# Reshaping a helical minibinder against a heme oxygenase

We start with a 65-residue minibinder that lays two helices across a largely helical surface of its target, the biliverdin-producing heme oxygenase from Pedobacter.

Target sequence: MENALSAAIKENTTPEHQQLEQLVISHLKQIRSDADYAQLLRNFYAYFSAVEAVCVPNISITGLIDLSSRRDSSFIARDITELGGNLDNLPAVVVPEINNLAQAMGAMYVIEGSVLGGPYIVKMLARLGIVNGVSFFSGYGAATGERWKEFVTALNSLSDPLAQQQAIFTAKETFANFQKVF

Starting binder: MKKKKLSKEEQKELFAIAFEAMSKIFDAFIEEHDDGDDDDIYNYLLVFIRLGPDFFHLILNNSVV

Backbone model:
């Protein structure tokens, strides 16, 4: 039996992940304008920027993966501005406890994985006539699988059972808390 | 099952092919339902969002032919 951490995280977070997906879809169904879309992006930005702020330092100091080329939450901020929105009065966010590499990698699993469906969201927005502010969801294009593989490979290098449990718990909390910004 | 491990370059090419194939299939589903039934289209969106990670995981762990 293969006991990869990424597979364990996926298995142990399936309920929270599926609840989040359905919530995001329900909000997408309500989008009628650039302003509606910008509001969805404001919710994503509030959460992603807060989680990244605690995760990135805990990962970068280790050298485990190179985060310098990530399409991070700054892409969301630029998209919001392009749509005529702003970053005032963002929703409150709950960030899990993240004090080490394992917890940071667990939370980043959620962040890195949550936007793999972005290109399909871009296509849906185009049907609504919304063609601006799509740089974040457009993601890495054809390089998407390669970028995900790089992250998963780094995640699966965490072999200590306690570190693995911390990553799983933090990923679960990160999915659950994401719902709260909607 | 006996599998030849794909090289790094071969995996990269398969990821790109998979991305483009999924994109084209999604476009076809959207075109088929472009006559105004939005509920079906959002169901396809949910399916494709969920399938993408699983398909990449399959490539990572197996040779895909």
């Amino acid at each position: 039996m293969e006991n990869a951490l990424s597979a364990a995280i996926k298995e142990n977070t399936t309920p929270e992940h599926q609840q989040l997906e359905q919530l995001v879809i329900s909000h997408l169904k309500q989008i009628r304008s650039d302003a509606d879309y910008a509001q969805l992006l404001r919710n994503f930005y509030a959460y992603f920027s807060a989680v990244e702020a605690v995760c990135v330092p805990n990962i970068s100091i280790t050298g485990l993966i190179d985060l310098s080329s990530r399409r991070d939450s700054s892409f969301i901020a630029r998209d919001i501005t392009e749509l005529g929105g702003n970053l005032d009065n963002l929703p409150a966010v709950v960030v899990p406890e993240i004090n080490n590499l394992a917890q940071a990698m667990g939370a980043m699993y959620v962040i890195e994985g949550s936007v793999l469906g972005g290109p399909y969201i871009v296509k849906m927005l185009a049907r609504l006539g919304i063609v601006n502010g799509v740089s974040f969801f457009s993601g890495y294009g054809a390089a998407t699988g390669e970028r995900w593989k790089e992250f998963v490979t780094a995640l699966n290098s965490l072999s200590d059972p306690l570190a693995q449990q911390q990553a799983i718990f933090t990923a679960k909390e990160t999915f659950a808390n994401f719902q709260k910004v909607f | 099952m006996k599998k030849k491990k794909l090289s790094k370059e071969e995996q990269k090419e398969l990821f790109a092919i998979a991305f483009e194939a999924m994109s084209k299939i999604f476009d076809a589903f959207i075109e088929e339902h472009d006559d105004g039934d939005d509920d079906d289209i959002y169901n396809y969106l949910l399916v494709f969002i969920r399938l993408g990670p699983d398909f990449f995981h399959l490539i990572l762990n197996n040779s895909v032919v």

On the binder's first helix, F15, F19 and F26 rest against the target. From the second, I41, Y42, L45 and I49 cover a greasy patch around target I25, I121 and M124, with salt bridges at the edges. No experiment stands behind any of this: the structures and their effects on binding are all computed.

We call the best binder so far the working design, and make each set of mutations on it.

## F to H at position 19, F to D at position 26

In the binder's first helix, F19 lies on target P119, G141 and A142, and F26 on target Y120, K123 and M124. With both mutations in place, predicted binding is far weaker than for the starting design, which we keep. No reliable bound arrangement emerges. Trading two greasy rings for polar groups, one charged, probably costs too much packing.

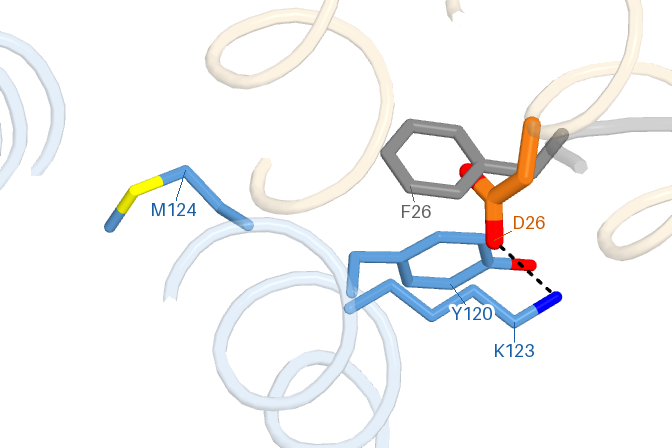
F to D at position 26 near target Y120, K123 and M124, with the old side chain gray, the new orange and target residues blue. The close-ups each come from a single predicted structure, whose polar contacts are dashed; the text follows the consensus of the predictions, so the two can differ.

## K to P at position 8, F to S at 19, N to D at 43, P to Y at 53

Binder K8 grazes target K149, F19 lies by target P119, N43 has no lasting contact, and P53 touches target L116. The modelled interface after these mutations is more stable, and this becomes the working design.

Y53 reaches target K10 and H17 and hydrogen-bonds to Y109, while the other new residues touch little or nothing. The tyrosine is the likeliest contributor, though four changes arrive together. We also learn that position 19 can do without its ring.

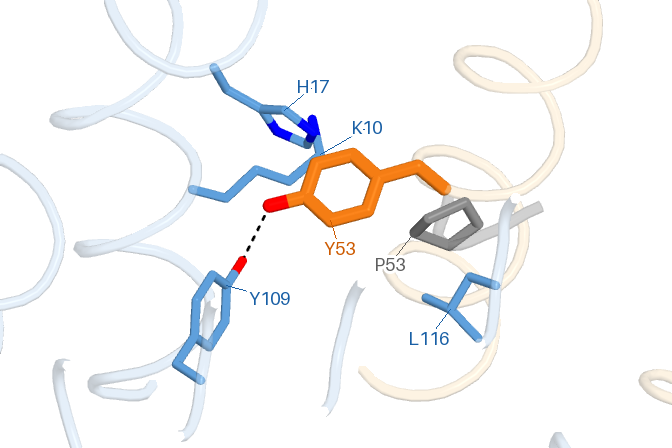
P to Y at position 53, with target K10, H17, Y109 and L116.

## L to F at position 60

Late in the second helix, binder L60 rests on target K149 and V152. When phenylalanine is introduced, the predicted complex is essentially no different, so we keep leucine. The ring picks up target G145 and W148 but leaves V152, apparently an even trade.

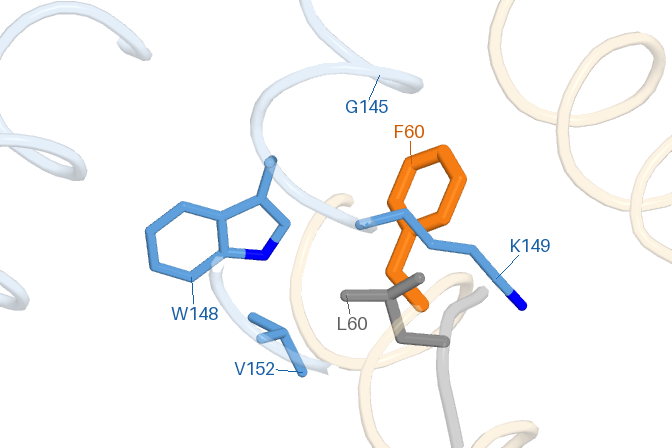
L to F at position 60, with target G145, W148, K149 and V152.

## F to L at position 26, Y to F at position 42

Binder F26 covers target Y120, K123 and M124, while Y42 covers target I25, L28, K29 and M124. With this pair in place, computed binding is weaker than for the working design. L26 loses target M124; F42 keeps its neighbours and adds target L128. The smaller side chain at 26 may be responsible, but we cannot separate it from the missing hydroxyl at 42.

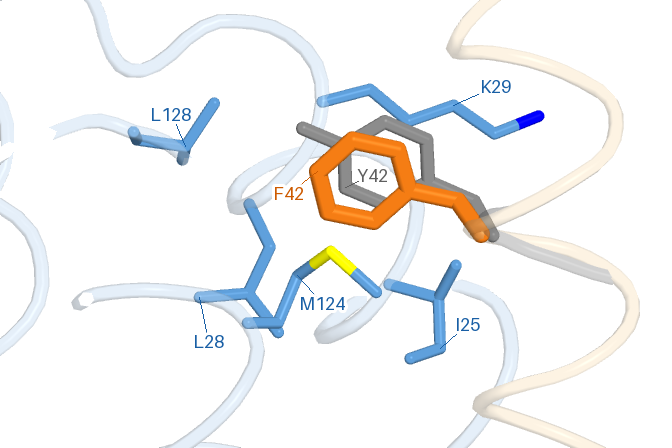
Y to F at position 42, with target I25, L28, K29, M124 and L128.

## L to S at position 46, H to I at position 57

Binder L46 leans on target E21 and I25. Binder H57 nestles among target S6, K10, Y109 and W148, hydrogen-bonding to Y109. The interface afterwards is predicted to be less stable, and we drop both mutations. S46 only brushes its former partners, and I57 only brushes target W148, so the second helix seems to loosen in two places.

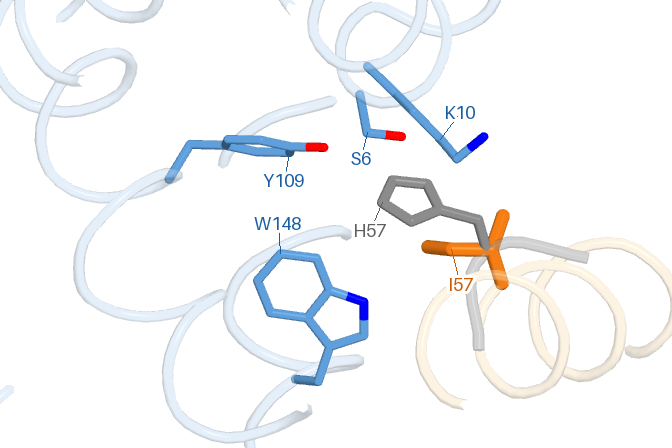
H to I at position 57, with target S6, K10, Y109 and W148.

## H to L at position 57

Now we change only binder H57, the partner of target Y109. With leucine introduced, the modelled complex is weaker, so histidine stays. L57 retains just target K10. This site appears to suit a flat, polar ring that can both pack and hydrogen-bond, and leucine offers no polar group.

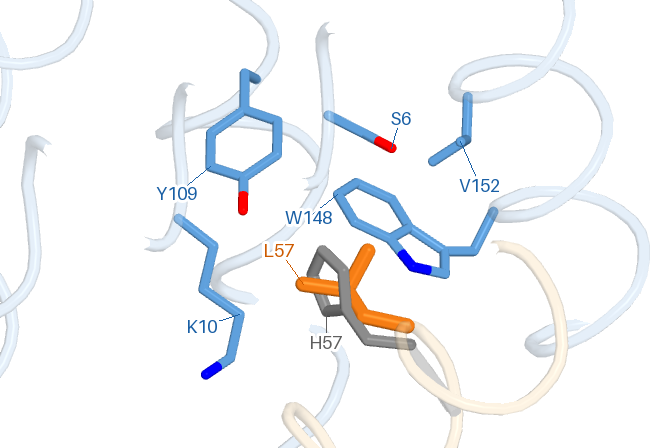
H to L at position 57, with target S6, K10, Y109, W148 and V152.

## F to V at position 48

Midway along the second helix, binder F48 touches target Y120. With valine in place, predicted binding is stronger, and we have a new working design. V48 still touches Y120, and binder I49 even loses target I121, so the contacts do not explain the gain. Perhaps a smaller group crowds the tyrosine less.

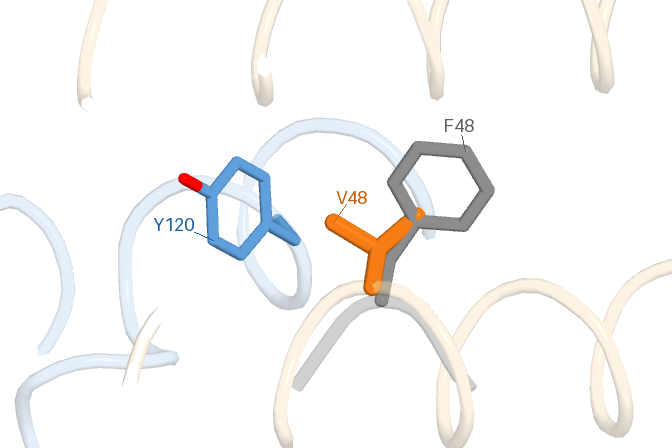
F to V at position 48, beside target Y120.

## S to Y at position 19, F to G at 26, Y to W at 42, F to L at 56

Binder S19 grazes target Y120, F26 lies on target Y120 and K123, and Y42 sits on the greasy patch. Binder F56 spans target L116, T144, G145 and W148. The computed interface after these mutations is far less stable, and we set them aside.

Y19 finds target L116, T144 and G145, and W42 adds target I121, but G26 and L56 hardly reach the target. Losing two phenylalanines plausibly outweighs the new packing, and glycine may also loosen the helix.

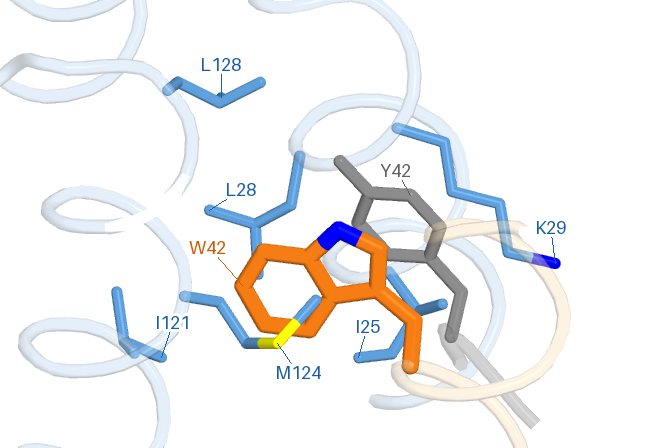
Y to W at position 42, with target I25, L28, K29, I121, M124 and L128.

## F to R at position 15, I to W at position 41

Binder F15 rests on target G145 and K149, and I41 on target M124. When these mutations are introduced, the predicted complex is far weaker, and we discard them. There is no dependable bound structure to inspect. Arginine might be repelled by target K149, or tryptophan might be too bulky.

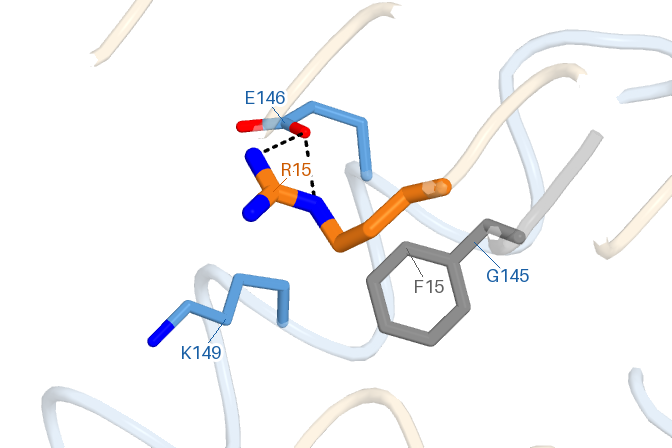
F to R at position 15, with target G145, E146 and K149.

## S to L at position 23, R to H at position 50

Binder S23 hydrogen-bonds to target K123. Binder R50 forms a salt bridge with target E21 and a hydrogen bond to the backbone of Q18. With both replaced, modelled binding is far weaker than for the working design.

L23 packs against target P119, Y120 and K123 but cannot hydrogen-bond through its side chain. H50 still hydrogen-bonds to target E21, without the salt bridge. The lost polar pairings probably matter more than the added grease.

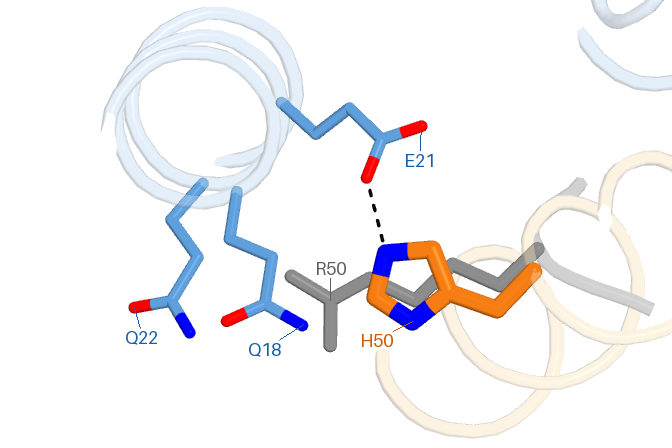
R to H at position 50, with target Q18, E21 and Q22.

## Y to L at position 42, G to Q at 52, L to A at 60

Binder Y42 occupies the greasy patch, G52 has no stable contact, and L60 meets target K149 and V152. The interface after these mutations is predicted to be more stable, and we carry all three forward.

Q52 hydrogen-bonds to target Y120 and the backbone of L116. L42 keeps target L28, K29 and M124, and A60 keeps both partners. Glutamine bridging an empty spot is an appealing explanation, though it is not tested alone.

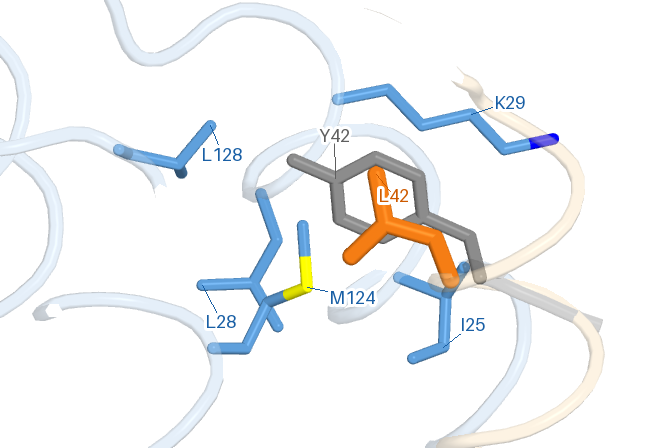
Y to L at position 42, with target I25, L28, K29, M124 and L128.

## P to E at position 8, L to V at 42, Y to V at 53, F to L at 56

Binder P8 skims target K149, and L42 meets target L28, K29 and M124. Binder Y53 bonds to target Y109, while F56 spans target L116 to W148. With these mutations introduced, the computed complex is far weaker, and we keep none.

E8 makes no lasting contact, and V42 swaps target L28 for I25. V53 and L56 touch only target L116, so shrinking both aromatics likely leaves this end poorly anchored.

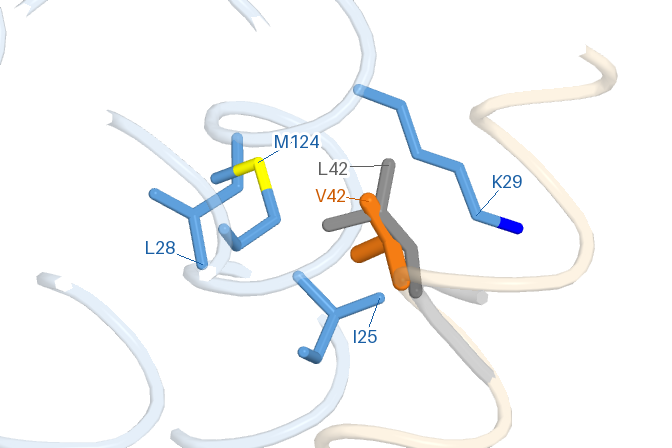
L to V at position 42, with target I25, L28, K29 and M124.

## H to T at position 33

In the connecting loop, binder H33 makes a backbone hydrogen bond with target R127. With threonine in place, predicted binding is about the same, and the working design stands. The bond persists, as we might expect when it does not rely on the binder's side chain.

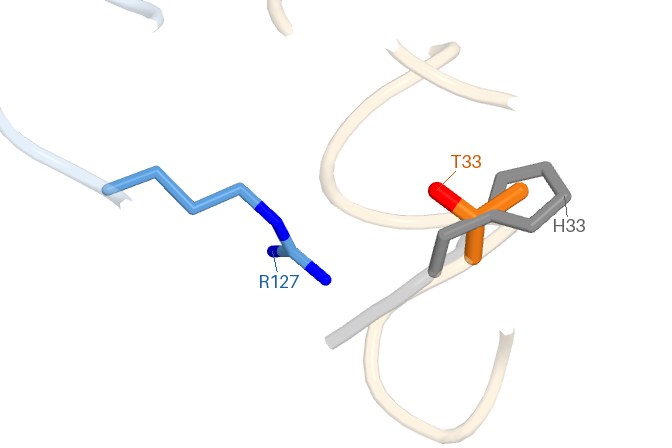
H to T at position 33, beside target R127.

## H to D at position 33, L to M at 45, H to W at 57, N to M at 61

Binder H33 bonds to target R127, and L45 contacts target I25, Y120, I121 and M124. Binder H57 hydrogen-bonds to target Y109, and N61 to target S6 and N156. The modelled interface afterwards is far less stable, so we go back.

D33 scarcely reaches target R127, and M45 loses target I25. W57 moves to target A7 and K10, and M61 to target A4. Their former hydrogen bonds are gone, which suggests that bulk cannot replace a polar fit here.

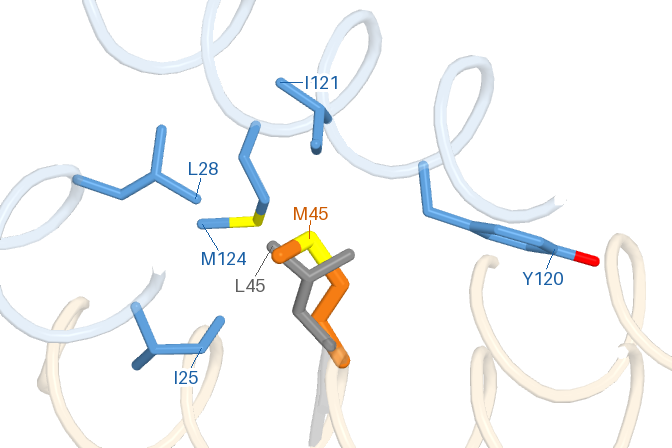
L to M at position 45, with target I25, L28, Y120, I121 and M124.

## V to Y at position 48, I to N at 49, Q to M at 52, A to S at 60

Binder V48 and Q52 both meet target Y120, I49 sits on target G117 and I121, and A60 on target K149 and V152. When these mutations are introduced, the predicted complex is far weaker, and we leave them behind.

Y48 loses steady contact, N49 only grazes the surface, M52 packs without hydrogen bonds, and S60 keeps only target V152. A polar group at greasy 49 and a greasy one at polar 52 plausibly both hurt.

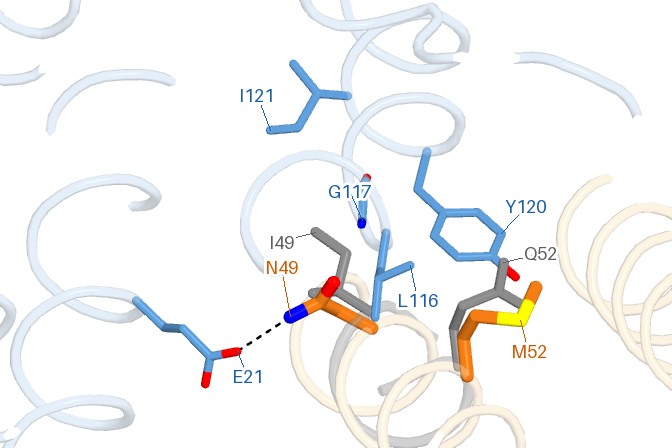
I to N at position 49 and Q to M at 52, with target E21, L116, G117, Y120 and I121.

## F to V at position 29, I to L at position 30

Near the end of the first helix, binder F29 has no regular target contact, and I30 leans on target R127. With both mutations in place, computed binding is stronger, and this becomes the working design.

V29 also stays off the target, while L30 keeps the packing and adds a backbone hydrogen bond with R127. The helix end may settle better, although binder D34 loses its salt bridge and neither mutation is isolated.

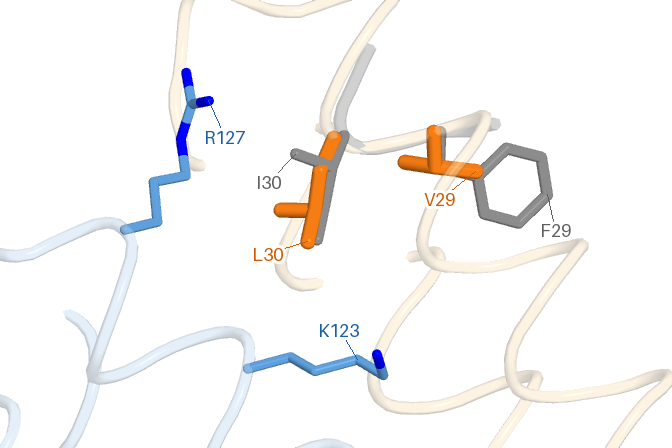
I to L at position 30 and F to V at 29, with target K123 and R127.

## K to D at position 3, I to M at 41, D to E at 54, H to R at 57

Binder K3 is clear of the target, and I41 touches target M124 and R127. Binder D54 pairs with target K10, next to H57 in its niche. The interface after these mutations is predicted to be far less stable, and we reject them.

D3 remains uninvolved, M41 loses target M124, E54 loses the salt bridge, and R57 has no steady partner. Arginine may sit badly near target K10, though any of these losses could contribute.

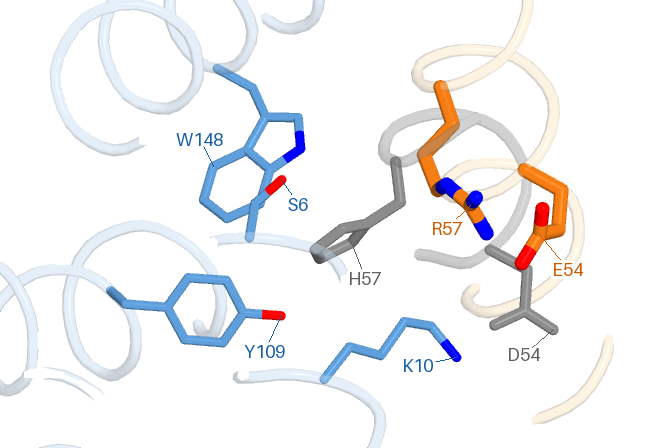
H to R at position 57 and D to E at 54, with target S6, K10, Y109 and W148.

## D to H at position 27, L to F at position 46

Binder D27 forms a salt bridge with target K123, and L46 rests on target E21 and I25. When these mutations are introduced, the modelled complex is weaker, so the working design stays. H27 loses contact, while F46 keeps leucine's partners. The missing charge pair is the simplest explanation, though the ring may also fit less well.

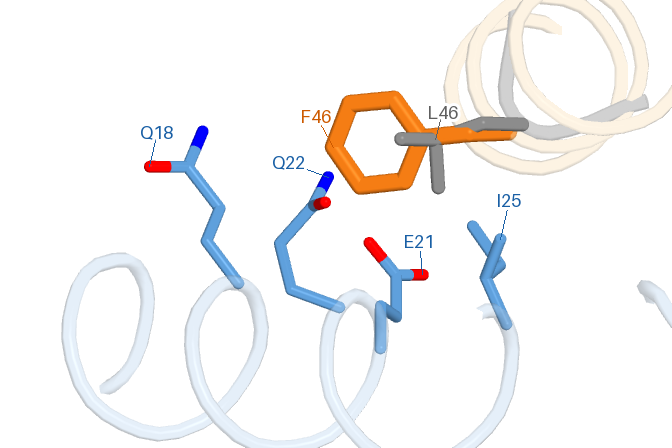
L to F at position 46, with target Q18, E21, Q22 and I25.

## What this target wants from a binder

Our best design is the one completed by the mutations at 29 and 30. It carries P8, S19, V29, L30, L42, D43, V48, Q52, Y53 and A60, and is predicted, with a confidently modelled interface, to bind far better than the start.

Final binder: MKKKKLSPEEQKELFAIASEAMSKIFDAVLEEHDDGDDDDILDYLLVVIRLQYDFFHLIANNSVV

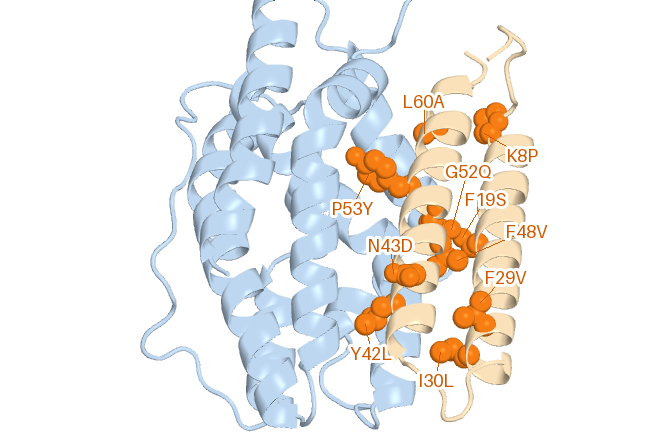
The final complex, with the target pale blue, the binder pale orange and side chains changed from the start as orange spheres.

The predictions favor a core of medium-sized greasy side chains, binder I41, L42, L45, L46 and I49, over the region around target I25, I121 and M124. They favor compact V48 beside target Y120, with Q52 hydrogen-bonding to that tyrosine, and aromatic rings at binder positions 15, 26, 53 and 56.

Around that core they favor matched polar partners. Binder Y53 and H57 bond to target Y109, and N61 to target S6 and N156. Binder S23 and D27 meet target K123, D38 meets target R127, R50 meets target E21, and D54 meets target K10. Binder position 60 seems forgiving of size, and 33 accepts threonine.

The predictions argue against replacing H57, stripping the anchoring rings, putting polar groups in the core, or giving up salt bridges for bulk. The evidence is cleanest at 48 and 57, where single mutations shift the outcome; most other preferences are inferred from mutations made together.